Biochemist: The site on this Hpt domain-containing protein from Methylophaga sp. is mostly helical, with leucines and valines lying among polar side chains and charges of both signs. How does a nanobody cover the greasy parts without stranding the polar ones?

The target: MEKIMDNKMLFDKAQLLGRVDNDTVLVEQLMSLYIKQLSQMIESLKEALVLEDKRQVLSLAHKIKGSSVTICCQLISQKAAEIENHLINDNFNVAFIKDFISQIEHDARQFSSLLKDN

The starting nanobody: QVQLQESGGGLVQAGGSLRLSCAASGYTGGIDIMGWYRQAPGKEREFVAAIISEDEIQYADSVKGRFTISRDNAKNTVYLQMNSLKPEDTAVYYCAAVSAFGGIRLYWGQGTQVTVSS

Backbone model:
Amino acid sequence: MEKIMDNKMLFDKAQLLGRVDNDTVLVEQLMSLYIKQLSQMIESLKEALVLEDKRQVLSLAHKIKGSSVTICCQLISQKAAEIENHLINDNFNVAFIKDFISQIEHDARQFSSLLKDN
Amino acid sequence: QVQLQESGGGLVQAGGSLRLSCAASGYTGGIDIMGWYRQAPGKEREFVAAIISEDEIQYADSVKGRFTISRDNAKNTVYLQMNSLKPEDTAVYYCAAVSAFGGIRLYWGQGTQVTVSS
Repeated sequence: MEKIMDNKMLFDKAQLLGRVDNDTVLVEQLMSLYIKQLSQMIESLKEALVLEDKRQVLSLAHKIKGSSVTICCQLISQKAAEIENHLINDNFNVAFIKDFISQIEHDARQFSSLLKDN
Repeated sequence: QVQLQESGGGLVQAGGSLRLSCAASGYTGGIDIMGWYRQAPGKEREFVAAIISEDEIQYADSVKGRFTISRDNAKNTVYLQMNSLKPEDTAVYYCAAVSAFGGIRLYWGQGTQVTVSS
């Protein structure tokens, strides 16, 4: 039975393992570091949006995108890119940005469950 | 280029203690993870201990309760206090450092010999 959603889009563990020569302990350390930093960046991103600090929203979206690419979290990276591209195109729709932050926050919770089940 | 320098290895009787140090130099970005691996003759290198952040420390099951890792963030130096040493702890101990989120970079020291005699 095939799943409608591919969990590799949330986190491609096999790809990350390939990047670190199959060091499974290192992969778990990188996952733990990522979720901690991502949680902090999400909270800062919410705060920056409340203050309508456009520069800080862009900076944090860029950082979330980059770190998510590195750790092989394509869904989170793509959603952070939507926020980044929105701002690069001189837009600042608060509802749009808030929706993508909520989606990233949901994905972060799903990612955290993967770390616990290892 | 990051360079890691280990010190503190040597010969010790079973039940004894040693303290290893590893200093990192030559880096331009932050070091996110510092830790220790070891390789005994005829065996593959195995994880020993790591500090991922000041709040997050991990140990291999075989050393829990006997080894303590610590880090001096100002000096980017990591220490491994090894107590209650056993002959099976005999190995070359390698310092490792990871820079994670600008692209994963893994750095290794040259190793220091620890020999535990019965």

Structural biologist: Every structure and outcome here is a model prediction, and experiments might show something different. Numbering runs sequentially along each chain, with no antibody scheme. Changes are always in the binder, and each candidate is compared with the template, the best design so far.

Biochemist: Binder A50, in CDR2, just grazes target Q29. How would you describe the impact of A50W on binding?

Structural biologist: Strongly negative, the model predicts. No reliable pose emerges, perhaps because the bulky indole has no room there.

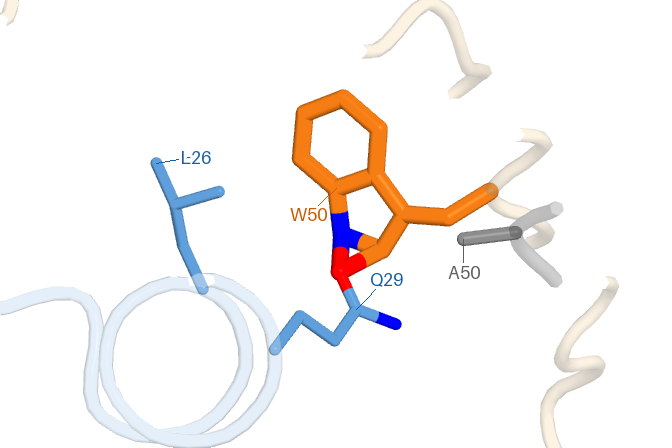
A50W near target L26 and Q29, with the old side chain gray, the new one orange and target residues blue. Dashes in these pictures mark polar contacts in a single prediction; some don't hold up in repeat predictions, and the text doesn't count them.

Biochemist: E56, in CDR2, hydrogen-bonds to target S32. If we make E56R, do we lose affinity?

Structural biologist: No, we are predicted to gain it, and this becomes the template. Arginine keeps the hydrogen bond and also packs against S32, while binder L106 reaches target L26. That extra contact may outweigh placing a positive charge near target K36.

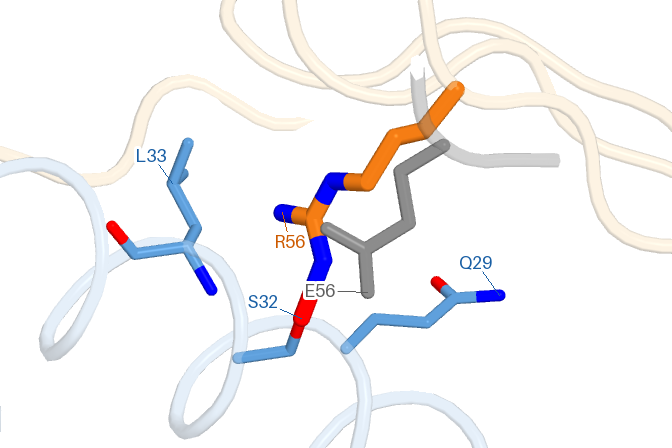
E56R with target Q29, S32 and L33.

Biochemist: I52, also in CDR2, rests on target Q29 and L33. Which direction does binding move with I52L?

Structural biologist: Sharply downward in the model, with no trustworthy pose. Leucine is the same size but branches differently, so the fit probably depends on shape.

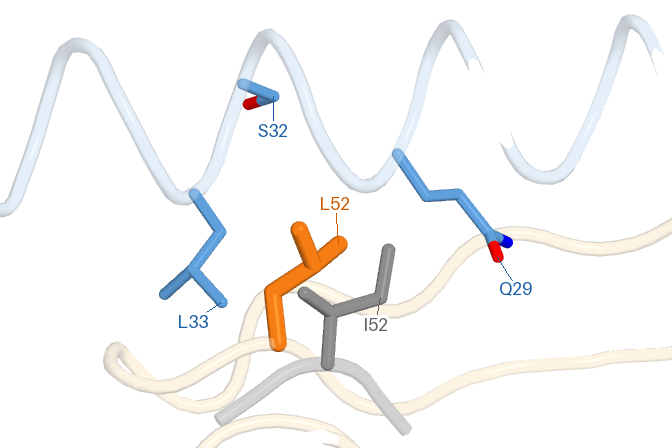
I52L with target Q29, S32 and L33.

Biochemist: Q58, in CDR2, hydrogen-bonds to target Q29. Does Q58K raise, lower or preserve binding?

Structural biologist: It lowers predicted binding greatly, and the complex cannot be placed with confidence. Lysine can only donate hydrogen bonds, and this spot may need an acceptor.

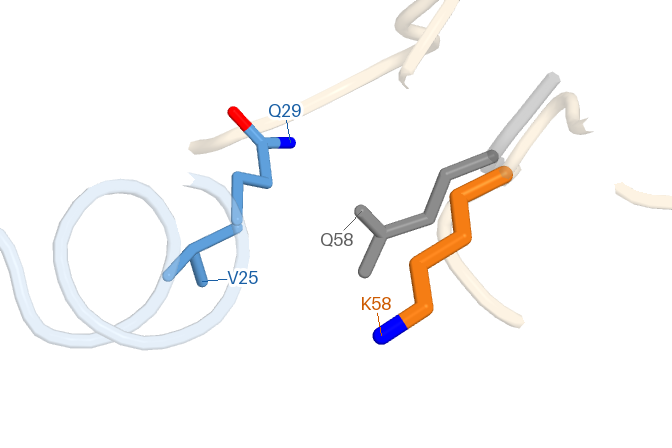
Q58K laid onto the earlier design's pose, with target V25 and Q29.

Biochemist: D32, in CDR1, lies against target L33, and R56 bonds to S32. What is the impact of D32A together with R56W?

Structural biologist: Very negative, by prediction. There is no dependable pose to inspect, and this pair alone cannot tell us which change is responsible.

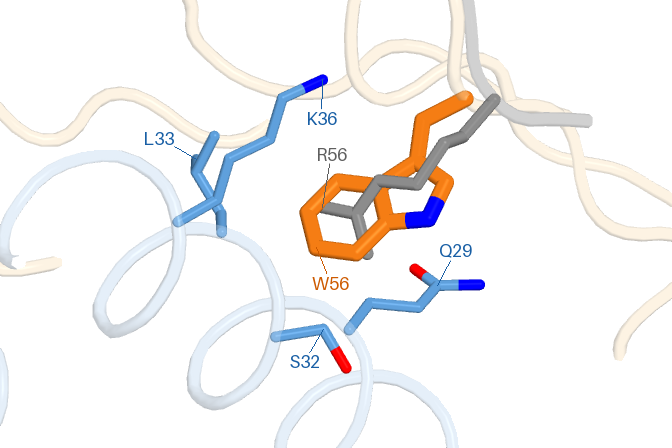
R56W with target Q29, S32, L33 and K36.

Biochemist: D55, in CDR2, forms a salt bridge with target K36. Does D55S cost us affinity?

Structural biologist: No, predicted affinity is about level, and the template stays. Serine only brushes K36, and binder I52 loses its contact with L33. The bridge may be worth little, as is common when water competes for both charges.

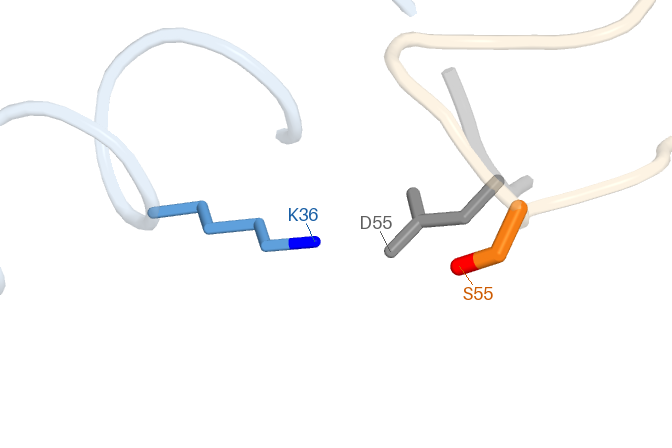
D55S with target K36.

Biochemist: R56 bonds to target S32, and L106, in CDR3, packs against target L26. Which way does binding move with R56W plus L106K?

Structural biologist: Nowhere; the prediction stays flat, so neither is kept. Tryptophan lies against S32 without the hydrogen bond, and lysine still packs on L26. That casts suspicion on D32A in the earlier pair, although L106K could be compensating here.

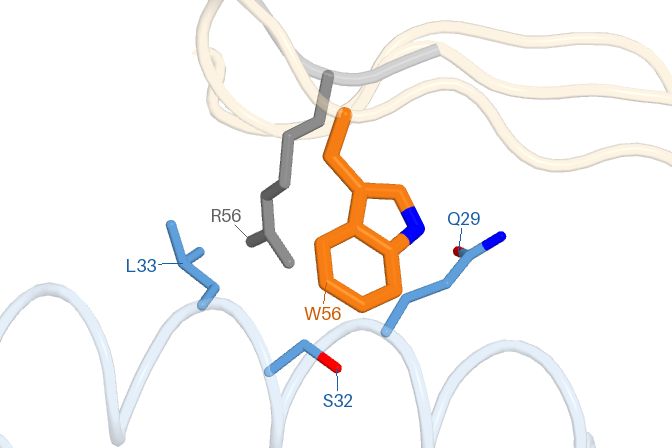
R56W with target Q29, S32 and L33.

Biochemist: Take that same L106, resting on L26. Does L106R alone raise, lower or preserve binding?

Structural biologist: It raises it in the model, giving a new template. Arginine forms a salt bridge with target D23, in a loop, and hydrogen-bonds to the backbone of target V20, though binder F101 slips off L33. Lysine showed neither bond, so the reach and multiple donors of the guanidinium probably matter beyond its charge.

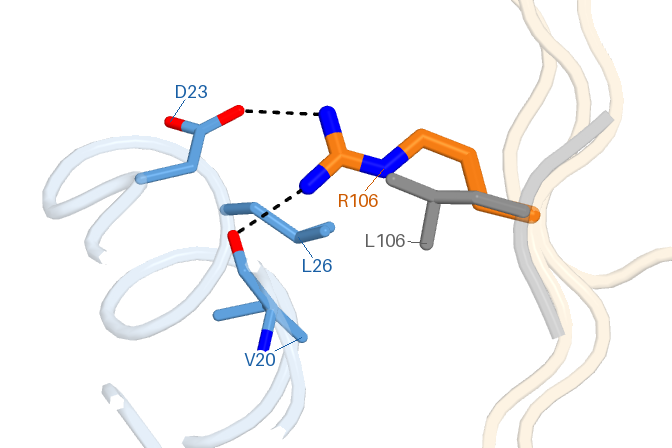
L106R with target V20, D23 and L26.

Biochemist: In this template F101, in CDR3, packs against target Q37. How would you describe the impact of F101I?

Structural biologist: Negligible, most likely, going by the prediction, and we keep phenylalanine. Isoleucine makes no lasting contact, which suggests the ring adds little here.

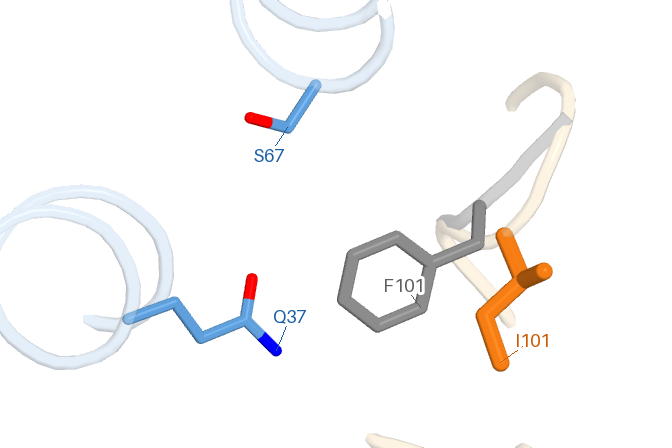
F101I with target Q37 and S67.

Biochemist: In CDR2, S53 skims target L33 and Q58 bonds to Q29. If we make S53G and Q58D, do we lose affinity?

Structural biologist: No, computed affinity rises, and both enter the template. Glycine still skims L33, aspartate keeps the bond to Q29, and binder R106 now packs against D23 too. Aspartate is an acceptor, which fits the lysine result, while glycine might ease the loop's turn. Neither can be credited separately.

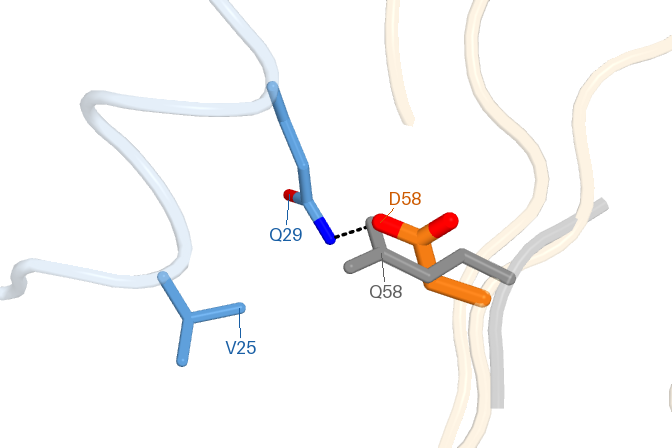
Q58D with target V25 and Q29.

Biochemist: Back to I52, lying on Q29 and L33. Which direction does binding move with I52R?

Structural biologist: Downward, in the prediction, so isoleucine stays. Arginine still packs on Q29 and bonds to target S32, but leaves L33. The D55–K36 bridge, the R56–S32 bond and the packing of R106 on D23 disappear too. The long side chain seems to disturb its neighbors.

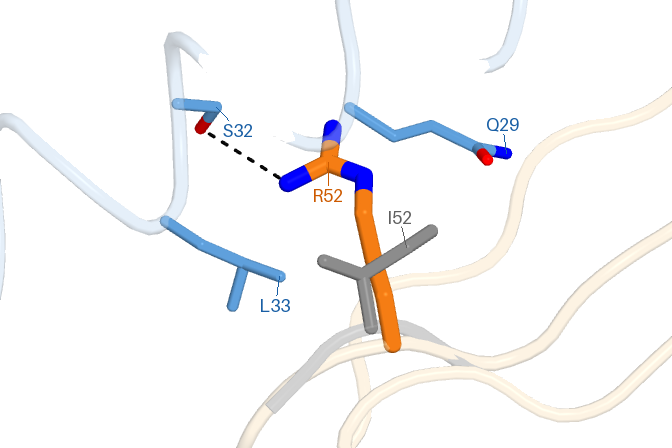
I52R with target Q29, S32 and L33.

Biochemist: A100, in CDR3, lightly touches target L30, L33 and T70. Does A100V raise, lower or preserve binding?

Structural biologist: It preserves modelled binding and is not adopted. Valine packs against L33, but binder F101 loses Q37 and S67, and R106 no longer packs on D23. It looks like an even trade.

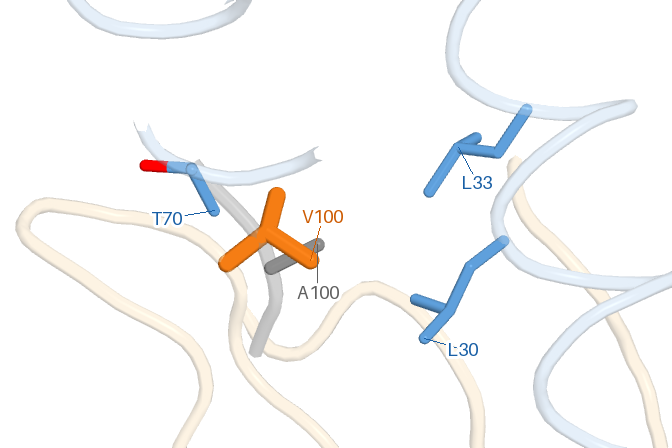
A100V with target L30, L33 and T70.

Biochemist: D58 bonds to target Q29, and R106 pairs with target D23. What is the impact of D58T with R106L?

Structural biologist: Heavily negative, as computed. Threonine hardly reaches Q29, and leucine returns to L26 without the salt bridge. New packing of binder I33 on Q29 and binder I104 on target R19 does not make up for it. Both lost polar bonds may matter, though I cannot divide the cost.

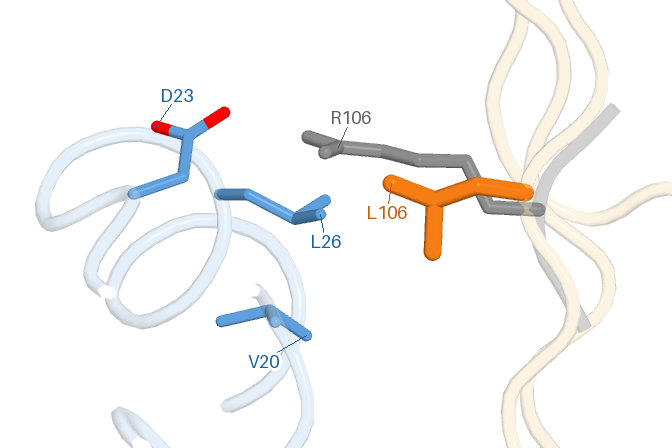
R106L with target V20, D23 and L26.

Biochemist: I57, in CDR2, has no steady contact with the target. Do we lose affinity with I57L?

Structural biologist: No, predicted affinity holds, and the template is unchanged. Leucine makes no lasting contact either, so the swap that is so costly at 52 appears harmless off the contact surface.

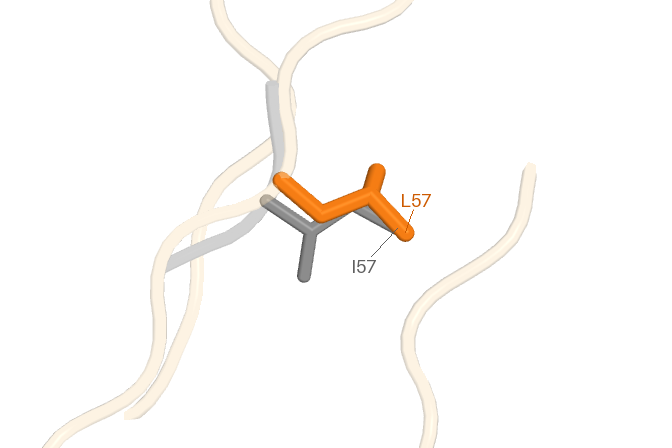
I57L, with no target residue close enough to be drawn.

Biochemist: F101 now lies against target L33, Y34, Q37, S67 and I71. Which way does binding move with F101A?

Structural biologist: It stays about flat in the model, and phenylalanine remains. Alanine holds none of that packing, so the contacts do not explain the result.

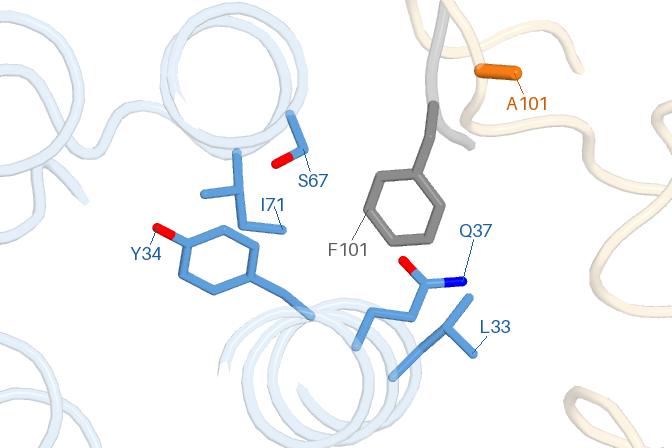
F101A with target L33, Y34, Q37, S67 and I71.

Biochemist: M34, in CDR1, makes no stable target contact. Does M34V raise, lower or preserve binding?

Structural biologist: It preserves it, by prediction, and is not carried forward. Valine also stays clear of the target. Binder R106 loses its packing on D23 but keeps the salt bridge, probably the more useful interaction.

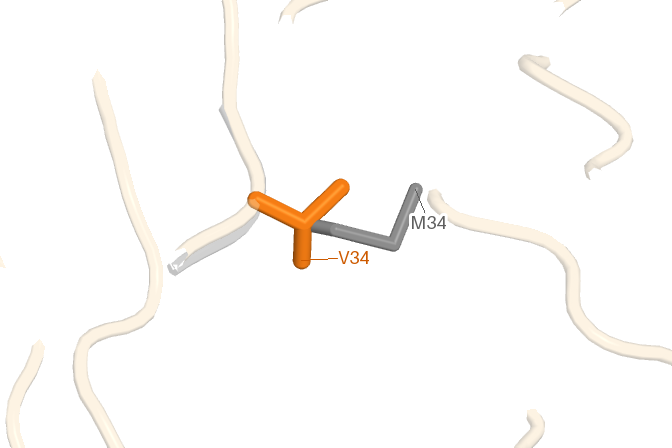
M34V, with no target residue close enough to be drawn.

Biochemist: Take F101 again, on the patch around target Y34 and I71. How would you describe the impact of F101M?

Structural biologist: Negligible, the model suggests, so the template stands. Methionine finds no steady contact, while binder I33 picks up target L30. With isoleucine and alanine also tolerated, the ring looks dispensable despite its broad footprint.

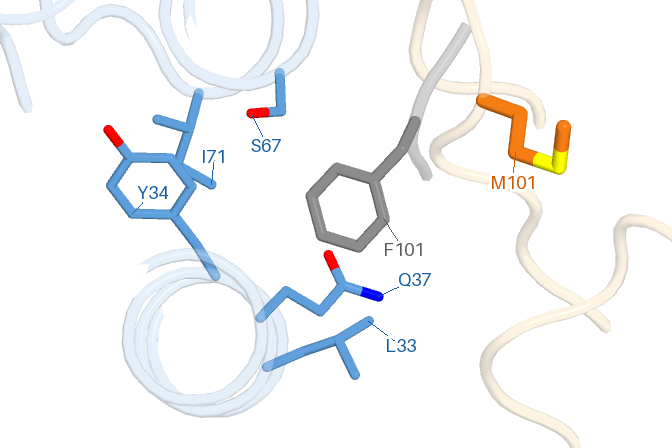
F101M with target L33, Y34, Q37, S67 and I71.

Biochemist: Which design comes out best overall?

Structural biologist: The one carrying S53G, E56R, Q58D and L106R. It is predicted to bind far better than the start, with a confidently modelled interface.

Its sequence: QVQLQESGGGLVQAGGSLRLSCAASGYTGGIDIMGWYRQAPGKEREFVAAIIGEDRIDYADSVKGRFTISRDNAKNTVYLQMNSLKPEDTAVYYCAAVSAFGGIRRYWGQGTQVTVSS

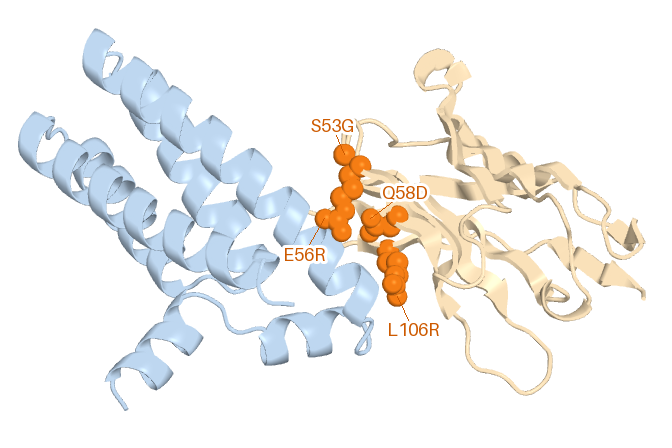
The final complex, with the target pale blue, the binder pale orange and side chains that differ from the start as orange spheres.

Biochemist: So what does this target want from a binder?

Structural biologist: The predictions favor a close hydrophobic fit flanked by polar bonds. That means isoleucine at binder 52 against target Q29 and L33, an acceptor such as aspartate at 58 for Q29, and arginine at 106 for D23. At 56, facing S32, they prefer arginine to glutamate. Position 50 is best left small, and D32 is worth keeping, though that evidence is indirect.

Binder Y37 on target D23, F47 on V25, V98 on L26, and I104 on V20 and T70 complete the modelled interface, but no candidate tests them. Positions 34, 55, 57, 100 and 101 tolerate the changes tried, so a visible contact is not always a needed one. The predictions argue against tryptophan at 50, leucine or arginine at 52, lysine at 58, and giving up the bonds to Q29 and D23 together.